# Fitting a helical minibinder to a dioxygenase LigA domain

How does a protein cover an oily patch bordered by positive charges? It has to bury nonpolar side chains snugly while leaving the charged ones with partners or with water. That is the problem posed by this site on the LigA subunit domain-containing protein of a bacterial extradiol ring-cleavage dioxygenase, LigAB.

The target sequence: MSQYQLSRLLRDIARDAETARRCHTELPAVLENYNLDEAEKDAVKNWSIPALYDMGINPLLLLTSSMAMGTDIRAYSAALKEKRSS

The starting minibinder, 89 residues long: DFVEDLRQLLKFVEKMDDLDPEDAIAFLEALAEAVPSYVKDPEARREAFRRIRELKKIVKRSGSKSEVRRKLIRFLEAELRELEEAAAQ

Computed backbone of the complex, before any changes:
């Protein structure tokens, strides 16, 4: 149930530039529209690639939503490599 | 639907001014991580990984940021076409 809501949020971020913008400027208001637990909210607040990956987010969706959020691609790749090495 | 996800990635790459070889390599490594999420057939997965490896070699020897960006765009367009054709079947 929470994983579905988290995936819905990331899908909205990937497909709607306004949602991505609001995640940077008024994230608490955006999160009110989703039923997320505290761990999921923290992962989104910090945009923690390893945490989001561990929560079972589809990797293609994670990449797409991360690009929409403006994540540096070198940092994205490094985070996933570190995850694999662990 | 993974077609839409690849379309979004293509749009992001198209908006970049120049993509230096290191950024392109990182992008290709990120795509390799994503391959299993949208390619289920083992033979198709091996082919996708092979194509990514070959493009990484080309990028490493490229001297032009705009050339690197164009090659990455061509790669994504080809992957998108293949997914669109498979979905139409």
């Amino acid at each position: 149930m929470s994983q579905y809501q988290l995936s819905r949020l990331l899908r909205d971020i990937a497909r709607d530039a306004e949602t991505a913008r609001r995640c940077h400027t008024e994230l608490p208001a955006v999160l009110e529209n989703y039923n997320l637990d505290e761990a999921e909210k923290d992962a989104v607040k910090n945009w923690s690639i390893p945490a989001l990956y561990d929560m079972g987010i589809n990797p293609l969706l994670l990449l797409t939503s991360s690009m929409a959020m403006g994540t540096d691609i070198r940092a994205y790749s490094a985070a996933l490599k570190e995850k694999r090495s662990s | 639907d993974f077609v839409e996800d690849l379309r979004q990635l293509l749009k992001f790459v198209e908006k970049m001014d120049d993509l230096d070889p290191e950024d392109a390599i990182a992008f290709l490594e990120a795509l390799a991580e994503a391959v299993p999420s949208y390619v289920k057939d083992p033979e198709a997965r091996r082919e996708a990984f092979r194509r990514i490896r070959e493009l990484k070699k080309i990028v490493k020897r490229s001297g032009s940021k705009s050339e690197v960006r164009r090659k990455l765009i061509r790669f994504l367009e080809a992957e998108l076409r293949e997914l669109e054709e498979a979905a139409a079947q």

Every structure and binding outcome described here is computed, not measured. Each step makes two mutations in the binder and is compared with the current lead, the best design up to that point.

## The nonpolar patch and its charged rim

At the outset, binder helices 1 and 2 lie across the target's Leu60, Leu63, Met67 and Ile73. Acidic binder residues meet the target's Arg11, Arg74, Lys81 and Arg84.

Step 1. What happens with Phe12Arg and Ser37Asp?

Prediction: Affinity decreases sharply. Phe12 on helix 1 rests against the target's Met67 and Ala68. Arginine still reaches both and adds a hydrogen bond to the backbone of target Ala14, but a charged group is probably a poor substitute for a ring on this nonpolar surface. Position 37 only grazes the target before and after, though its new charge may contribute.

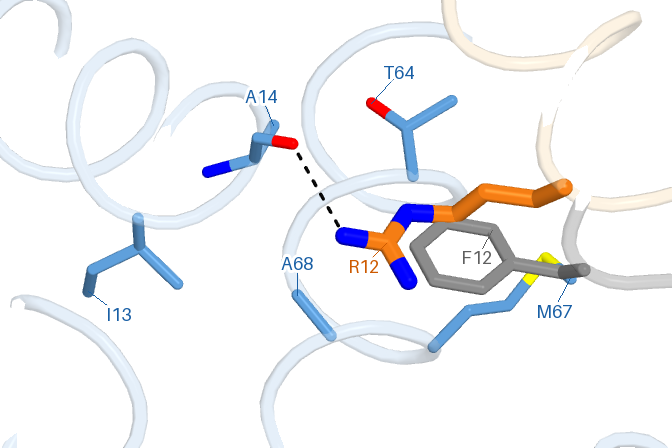
Phe12Arg beside target Ala14, Met67 and Ala68, with the old side chain gray, the new one orange and target residues blue. Throughout, dashed lines are the polar contacts of just the one model drawn; a bond that most other predictions lack is treated as absent in the text.

Step 2. How do Glu22Asp and Phe27Tyr fare, both on helix 2?

Prediction: The pair is expected to hurt. The shorter Asp22 still touches target Arg74 but loses the salt bridge. Tyr27 keeps the contact with target Ile73 and adds Met67, yet it also brings a hydroxyl to an oily surface, so either mutation could be costly.

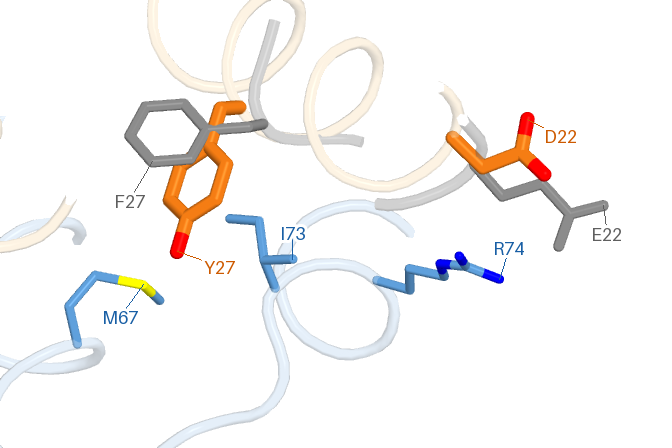
Phe27Tyr and Glu22Asp with target Met67, Ile73 and Arg74.

Step 3. What do Ala30Tyr and Glu33Trp do in the middle of helix 2?

Prediction: The variant comes out far behind, and the model cannot place it reliably. In the current lead, Ala30 fits against target Leu63 and Tyr76, while Glu33 touches Leu80 and pairs with Arg84. Two large rings may crowd this face, and tryptophan cannot form that salt bridge.

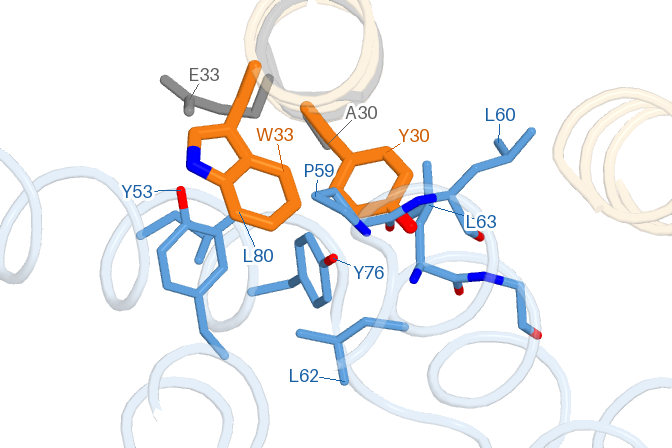
Ala30Tyr and Glu33Trp laid onto the earlier design's pose, near target Leu63, Tyr76 and Leu80.

Step 4. Where do Leu9His and Glu33Asp leave the design?

Prediction: Affinity is much lower, again with no trustworthy arrangement of the complex. Leu9 on helix 1 normally lies against target Leu63 and Thr64, where a polar histidine may be hard to bury. Asp33 keeps the charge of glutamate but has less reach.

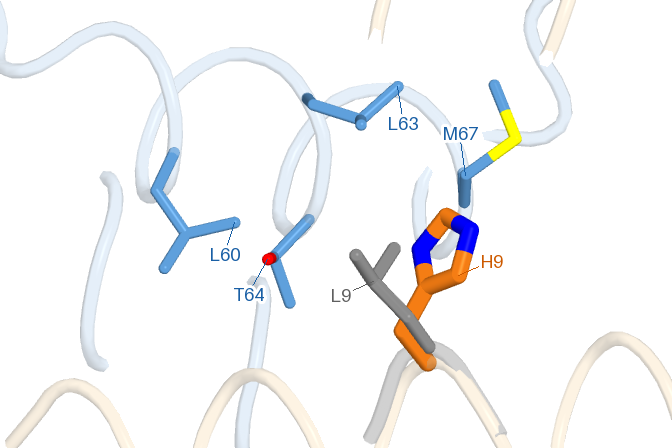
Leu9His laid onto the earlier design's pose, among target Leu60, Leu63, Thr64 and Met67.

Step 5. What follows from Ala26Gln and Glu33Gln?

Prediction: They destabilize the modelled complex substantially. Gln26 retains alanine's contacts with target Ile73 and Arg74 and hydrogen-bonds to Ser77, but binder Glu29 loses its own bond to that serine. Neutral Gln33 still touches target Leu80 and gives up the salt bridge to Arg84. A new hydrogen bond may be worth little when it replaces an existing one.

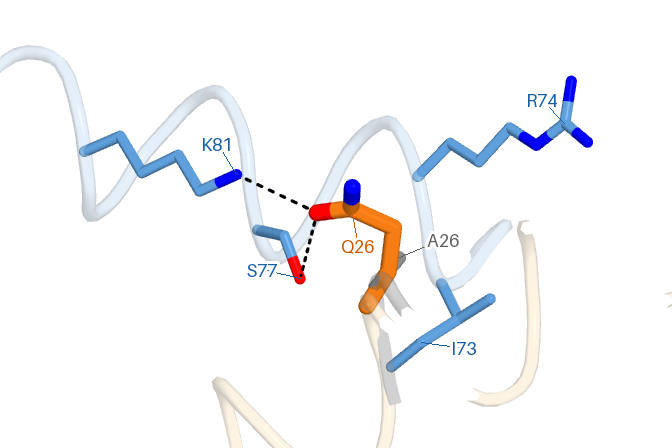
Ala26Gln with target Ile73, Arg74, Ser77 and Lys81.

Step 6. How does the binder respond to Leu6Val and Tyr38Ser?

Prediction: Affinity decreases. Position 6 only brushes target Leu60 with either side chain. Tyr38 lies against that leucine, whereas serine hardly reaches even Asn58, and binder Leu9 also slips off target Leu63 and Thr64. Reduced cover of the nonpolar patch is a plausible cause.

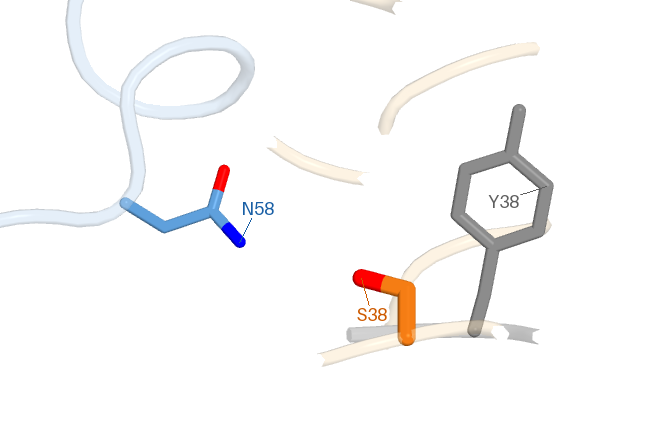
Tyr38Ser near target Asn58, with the old binder laid onto the new pose.

Step 7. What about combining Phe27Tyr with Glu33Asp?

Prediction: This combination comes out behind. Tyr27 extends from target Ile73 to Leu63 and Met67, and Asp33 holds the Arg84 salt bridge while losing Leu80. Both Tyr27 variants have now lost despite the ring's wider contact. Because Asp33 permits a defined complex here, histidine looks the likelier problem in step 4.

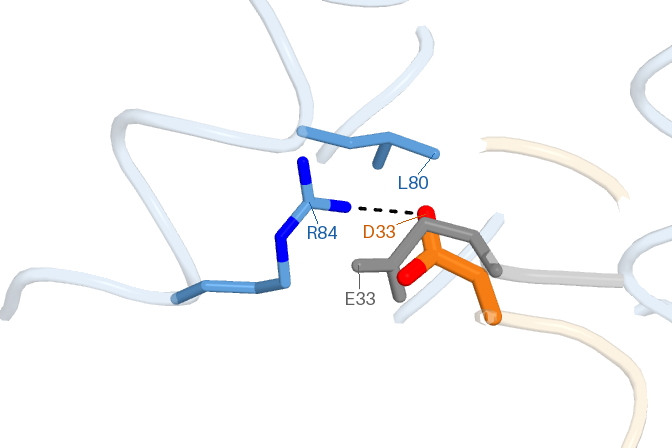
Glu33Asp with target Leu80 and Arg84.

Step 8. What is the effect of Glu22Gln and Glu29Met?

Prediction: The pair is expected to hurt badly. Gln22 loses the salt bridge to target Arg74. Met29 forfeits both the hydrogen bond to target Ser77 and the salt bridge to Lys81, and only skims Arg84. Removing two acids probably weakens the match to this positive rim.

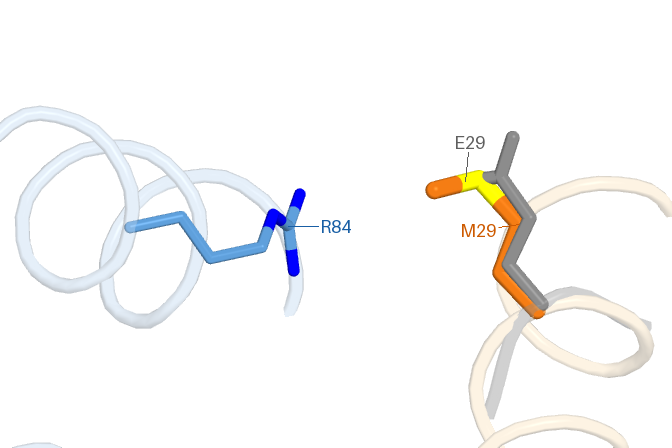
Glu29Met near target Arg84, with the old binder laid onto the new pose.

## The start of helix 1 and the face of helix 2

Step 9. What do Asp1Ser and Glu4Arg do at the binder's N-terminus?

Prediction: Affinity increases, and both mutations enter the current lead. Asp1 has only a glancing contact with target Arg15, and Ser1 has no steady contact. Arg4 lies against Arg15 as glutamate does, now bringing like charges together. These contacts do not explain the gain, and neither mutation can be credited alone.

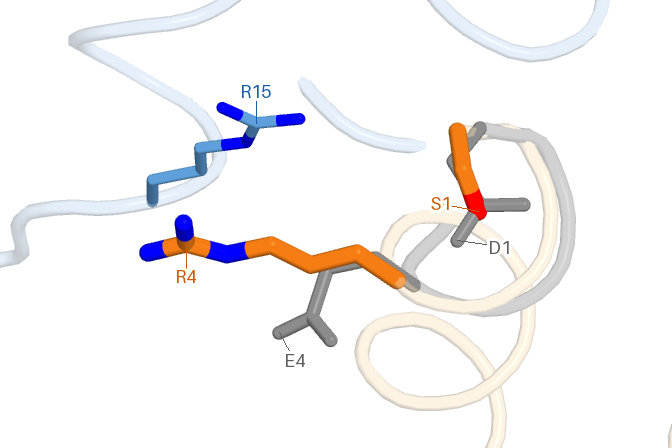
Glu4Arg and Asp1Ser with target Arg15.

Step 10. How do Lys11Arg and Ala26Thr compare with this lead?

Prediction: Affinity is lower. Binder position 11 makes no lasting target contact with either residue. Position 26 trades target Ile73 and Arg74 for Tyr76 and Ser77, hydrogen-bonding to the serine, while binder Leu9 loses target Leu63. The shifted fit may be less favorable, but the cause is unclear.

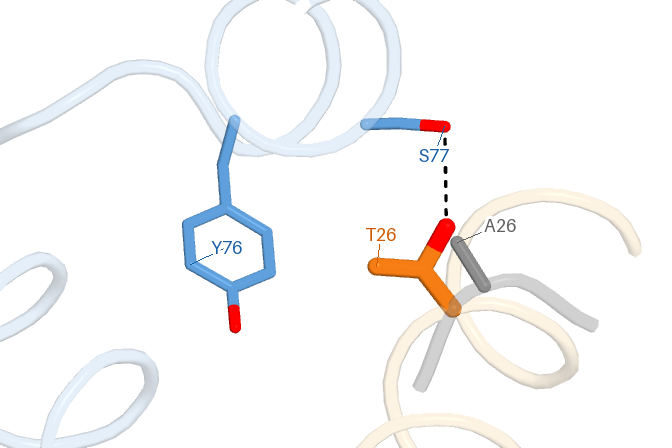
Ala26Thr with target Tyr76 and Ser77, the old binder laid onto the new pose.

Step 11. What happens when Ala26Thr accompanies Ser37Trp?

Prediction: This variant comes out ahead and becomes the current lead, carrying both mutations forward. Ser37, which in the preceding lead hydrogen-bonds to target Asn58 and the Leu60 backbone, gives way to a ring spread over Gly56, Ile57, Asn58 and Pro59. Thr26 now sits against target Ile73 and Tyr76. Since Thr26 also appears in a losing pair, tryptophan's broad cover of the loop is the likelier benefit, though it is not tested alone.

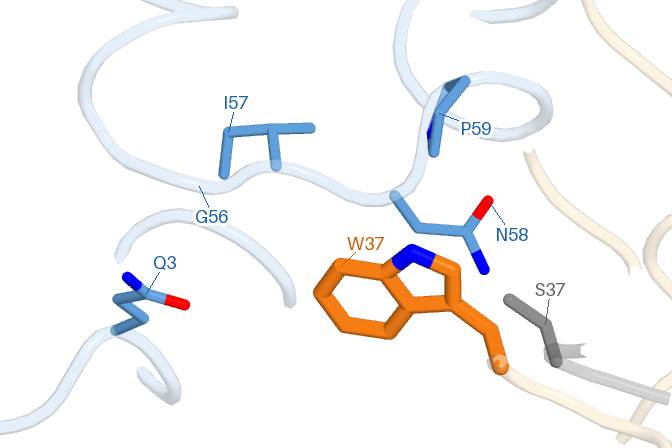
Ser37Trp with target Gly56, Ile57, Asn58 and Pro59, the old binder laid onto the new pose.

## Helix 1 and the neighborhood of target Leu60

Step 12. What comes of Gln8Asn and Ala34Ser?

Prediction: Affinity is essentially unchanged, so the current lead stays. The shorter Asn8 loses the hydrogen bond to the backbone of target Ala14 but keeps Thr64 and touches Arg15. Ser34 rests on target Leu60 just as alanine does. Both positions seem to tolerate these modest substitutions.

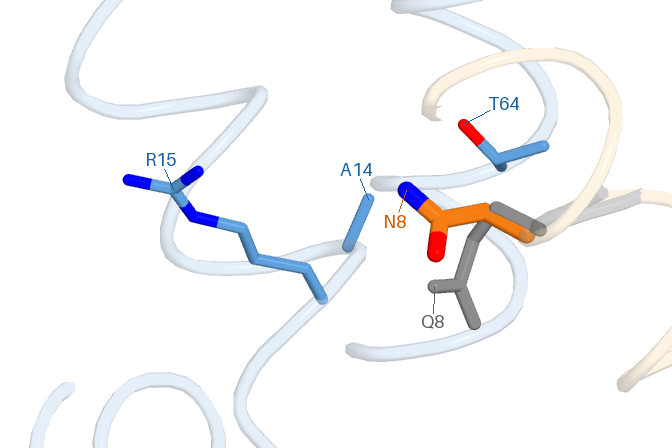
Gln8Asn with target Ala14, Arg15 and Thr64.

Step 13. How do Leu6His and Arg61Gly fare?

Prediction: They destabilize the modelled complex. His6, like leucine, scarcely meets target Leu60, and position 61 on binder helix 3 has no steady target contact. Elsewhere, the salt bridge from binder Asp5 to target Arg15 disappears. The effect may be indirect: glycine tends to weaken helices, and Leu6 may support the binder's own fold.

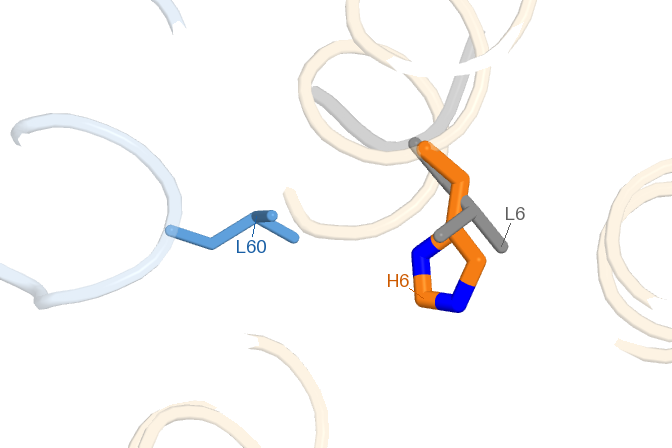
Leu6His beside target Leu60.

Step 14. What if Leu6His is paired with Phe12Leu?

Prediction: Affinity falls steeply. His6 remains marginal to the interface. Where Phe12 spans target Thr64, Met67 and Ala68, leucine reaches only Met67, and binder Gln8 loses its bond to the target backbone. Being nonpolar may not be enough at position 12, although histidine could share the blame.

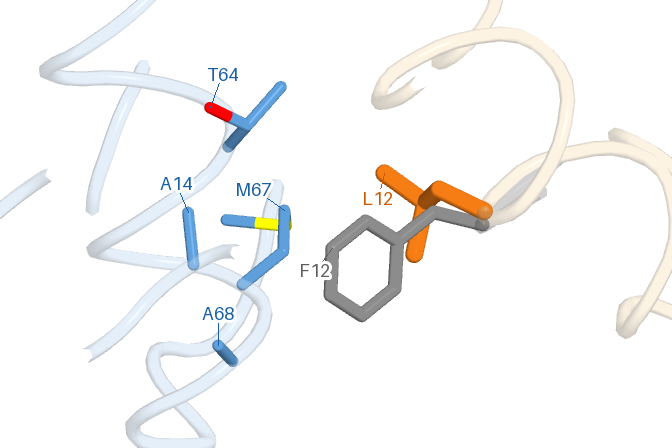
Phe12Leu with target Ala14, Thr64, Met67 and Ala68.

Step 15. What do Phe2His and Phe12Tyr bring?

Prediction: The pair is expected to hurt. Position 2 only grazes target Leu60 either way. Tyr12 keeps target Met67 and Ala68 and hydrogen-bonds to the Ala68 backbone, but loses Thr64. As with Arg12, an added hydrogen bond accompanies a loss, which suggests that this spot favors phenylalanine's fit.

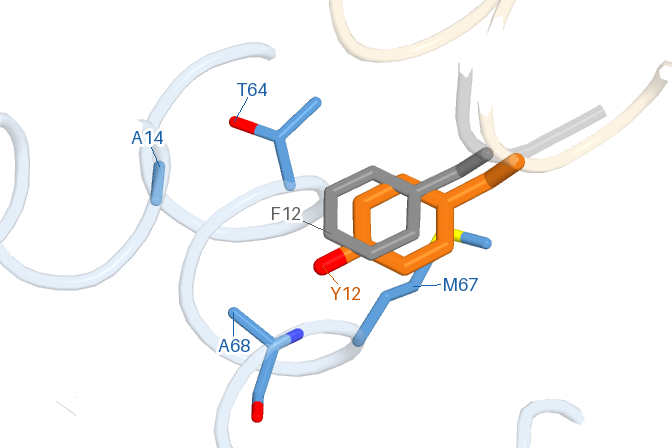
Phe12Tyr with target Ala14, Thr64, Met67 and Ala68.

Step 16. How does the design respond to Arg4Glu and Ala34Ser?

Prediction: The variant finishes about level and is not adopted. Glu4 removes the like-charge pairing with target Arg15 but hardly touches it, and binder Asp5 loses its salt bridge there. Ser34 again keeps target Leu60. Arginine therefore seems dispensable at position 4, despite its part in step 9.

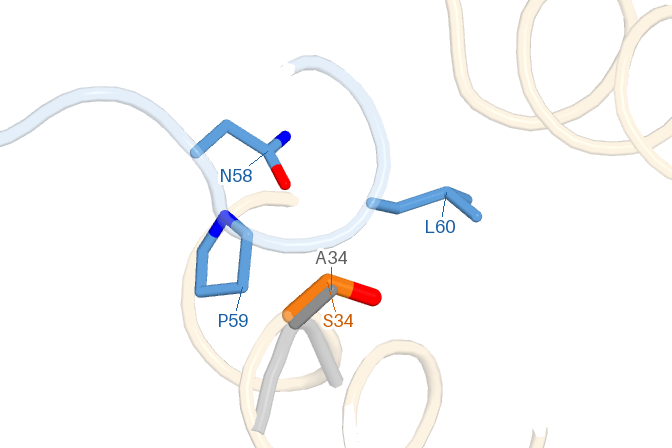
Ala34Ser with target Asn58, Pro59 and Leu60.

Step 17. And Arg4Glu together with Leu6His?

Prediction: Affinity is far lower. Glu4 now forms a salt bridge to target Arg15, but binder Asp5 loses its own, and binder Gln8 and Leu9 let go of target Ala14 and Thr64, respectively. His6 still only brushes target Leu60. Glu4 is tolerated in step 16 and every His6 variant falls behind, so histidine is the stronger suspect.

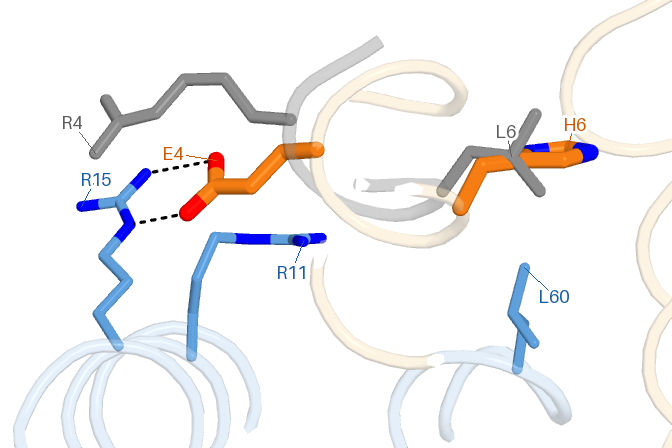
Arg4Glu and Leu6His with target Arg11, Arg15 and Leu60.

Step 18. What results from Phe12Glu and Glu33Ile?

Prediction: The design comes out far behind. Glu12 keeps only target Met67 and puts a charge on nonpolar surface. Ile33 touches target Pro59 and Arg84 but cannot make glutamate's hydrogen bond to Tyr53 or its salt bridge to Arg84. Each position appears to receive the chemistry better suited to the other.

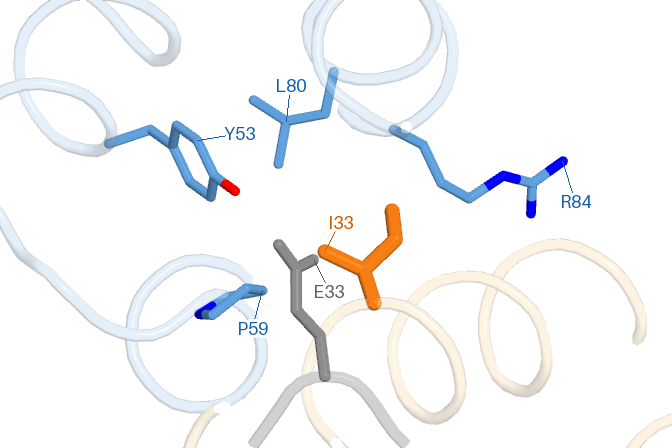
Glu33Ile with target Tyr53, Pro59, Leu80 and Arg84.

## The whole interface

The best design is the one from step 11, carrying Asp1Ser, Glu4Arg, Ala26Thr and Ser37Trp. Its interface is modelled with confidence, and its predicted affinity is much higher than that of the starting design.

Its sequence: SFVRDLRQLLKFVEKMDDLDPEDAITFLEALAEAVPWYVKDPEARREAFRRIRELKKIVKRSGSKSEVRRKLIRFLEAELRELEEAAAQ

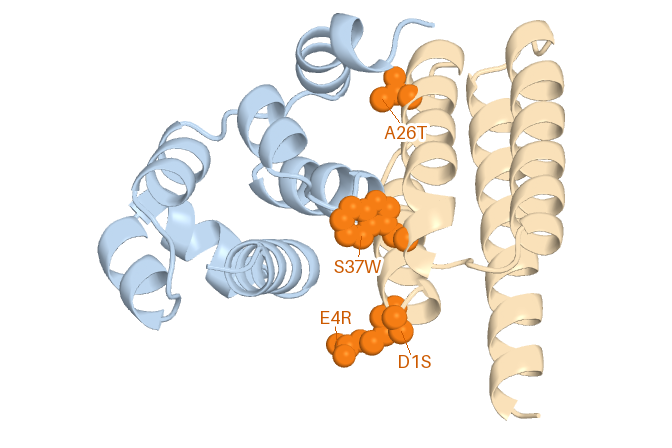
The final complex, with the target pale blue, the binder pale orange and the side chains that differ from the start as orange spheres.

Because mutations come in pairs, preferences at single positions remain inferences. At the center, the predictions favor nonpolar binder residues: Leu9 against target Leu60 and Thr64, Phe12 across Thr64, Met67 and Ala68, and Phe27 on Leu63, Met67 and Ile73. Binder positions 26, 30 and 34 appear to suit small side chains, while the large rings of Trp37 and Tyr38 cover the target from Gly56 to Leu60.

Around the rim, the predictions favor acids. Binder Asp5 pairs with target Arg11 and Arg15; binder Asp20, Glu22 and Asp23 surround target Arg74; and binder Glu33 meets target Tyr53 and Arg84.

They disfavor shortening or neutralizing the glutamates at 22 and 33, crowding position 30, putting histidine at 6 or 9, and trading nonpolar packing for an extra hydrogen bond.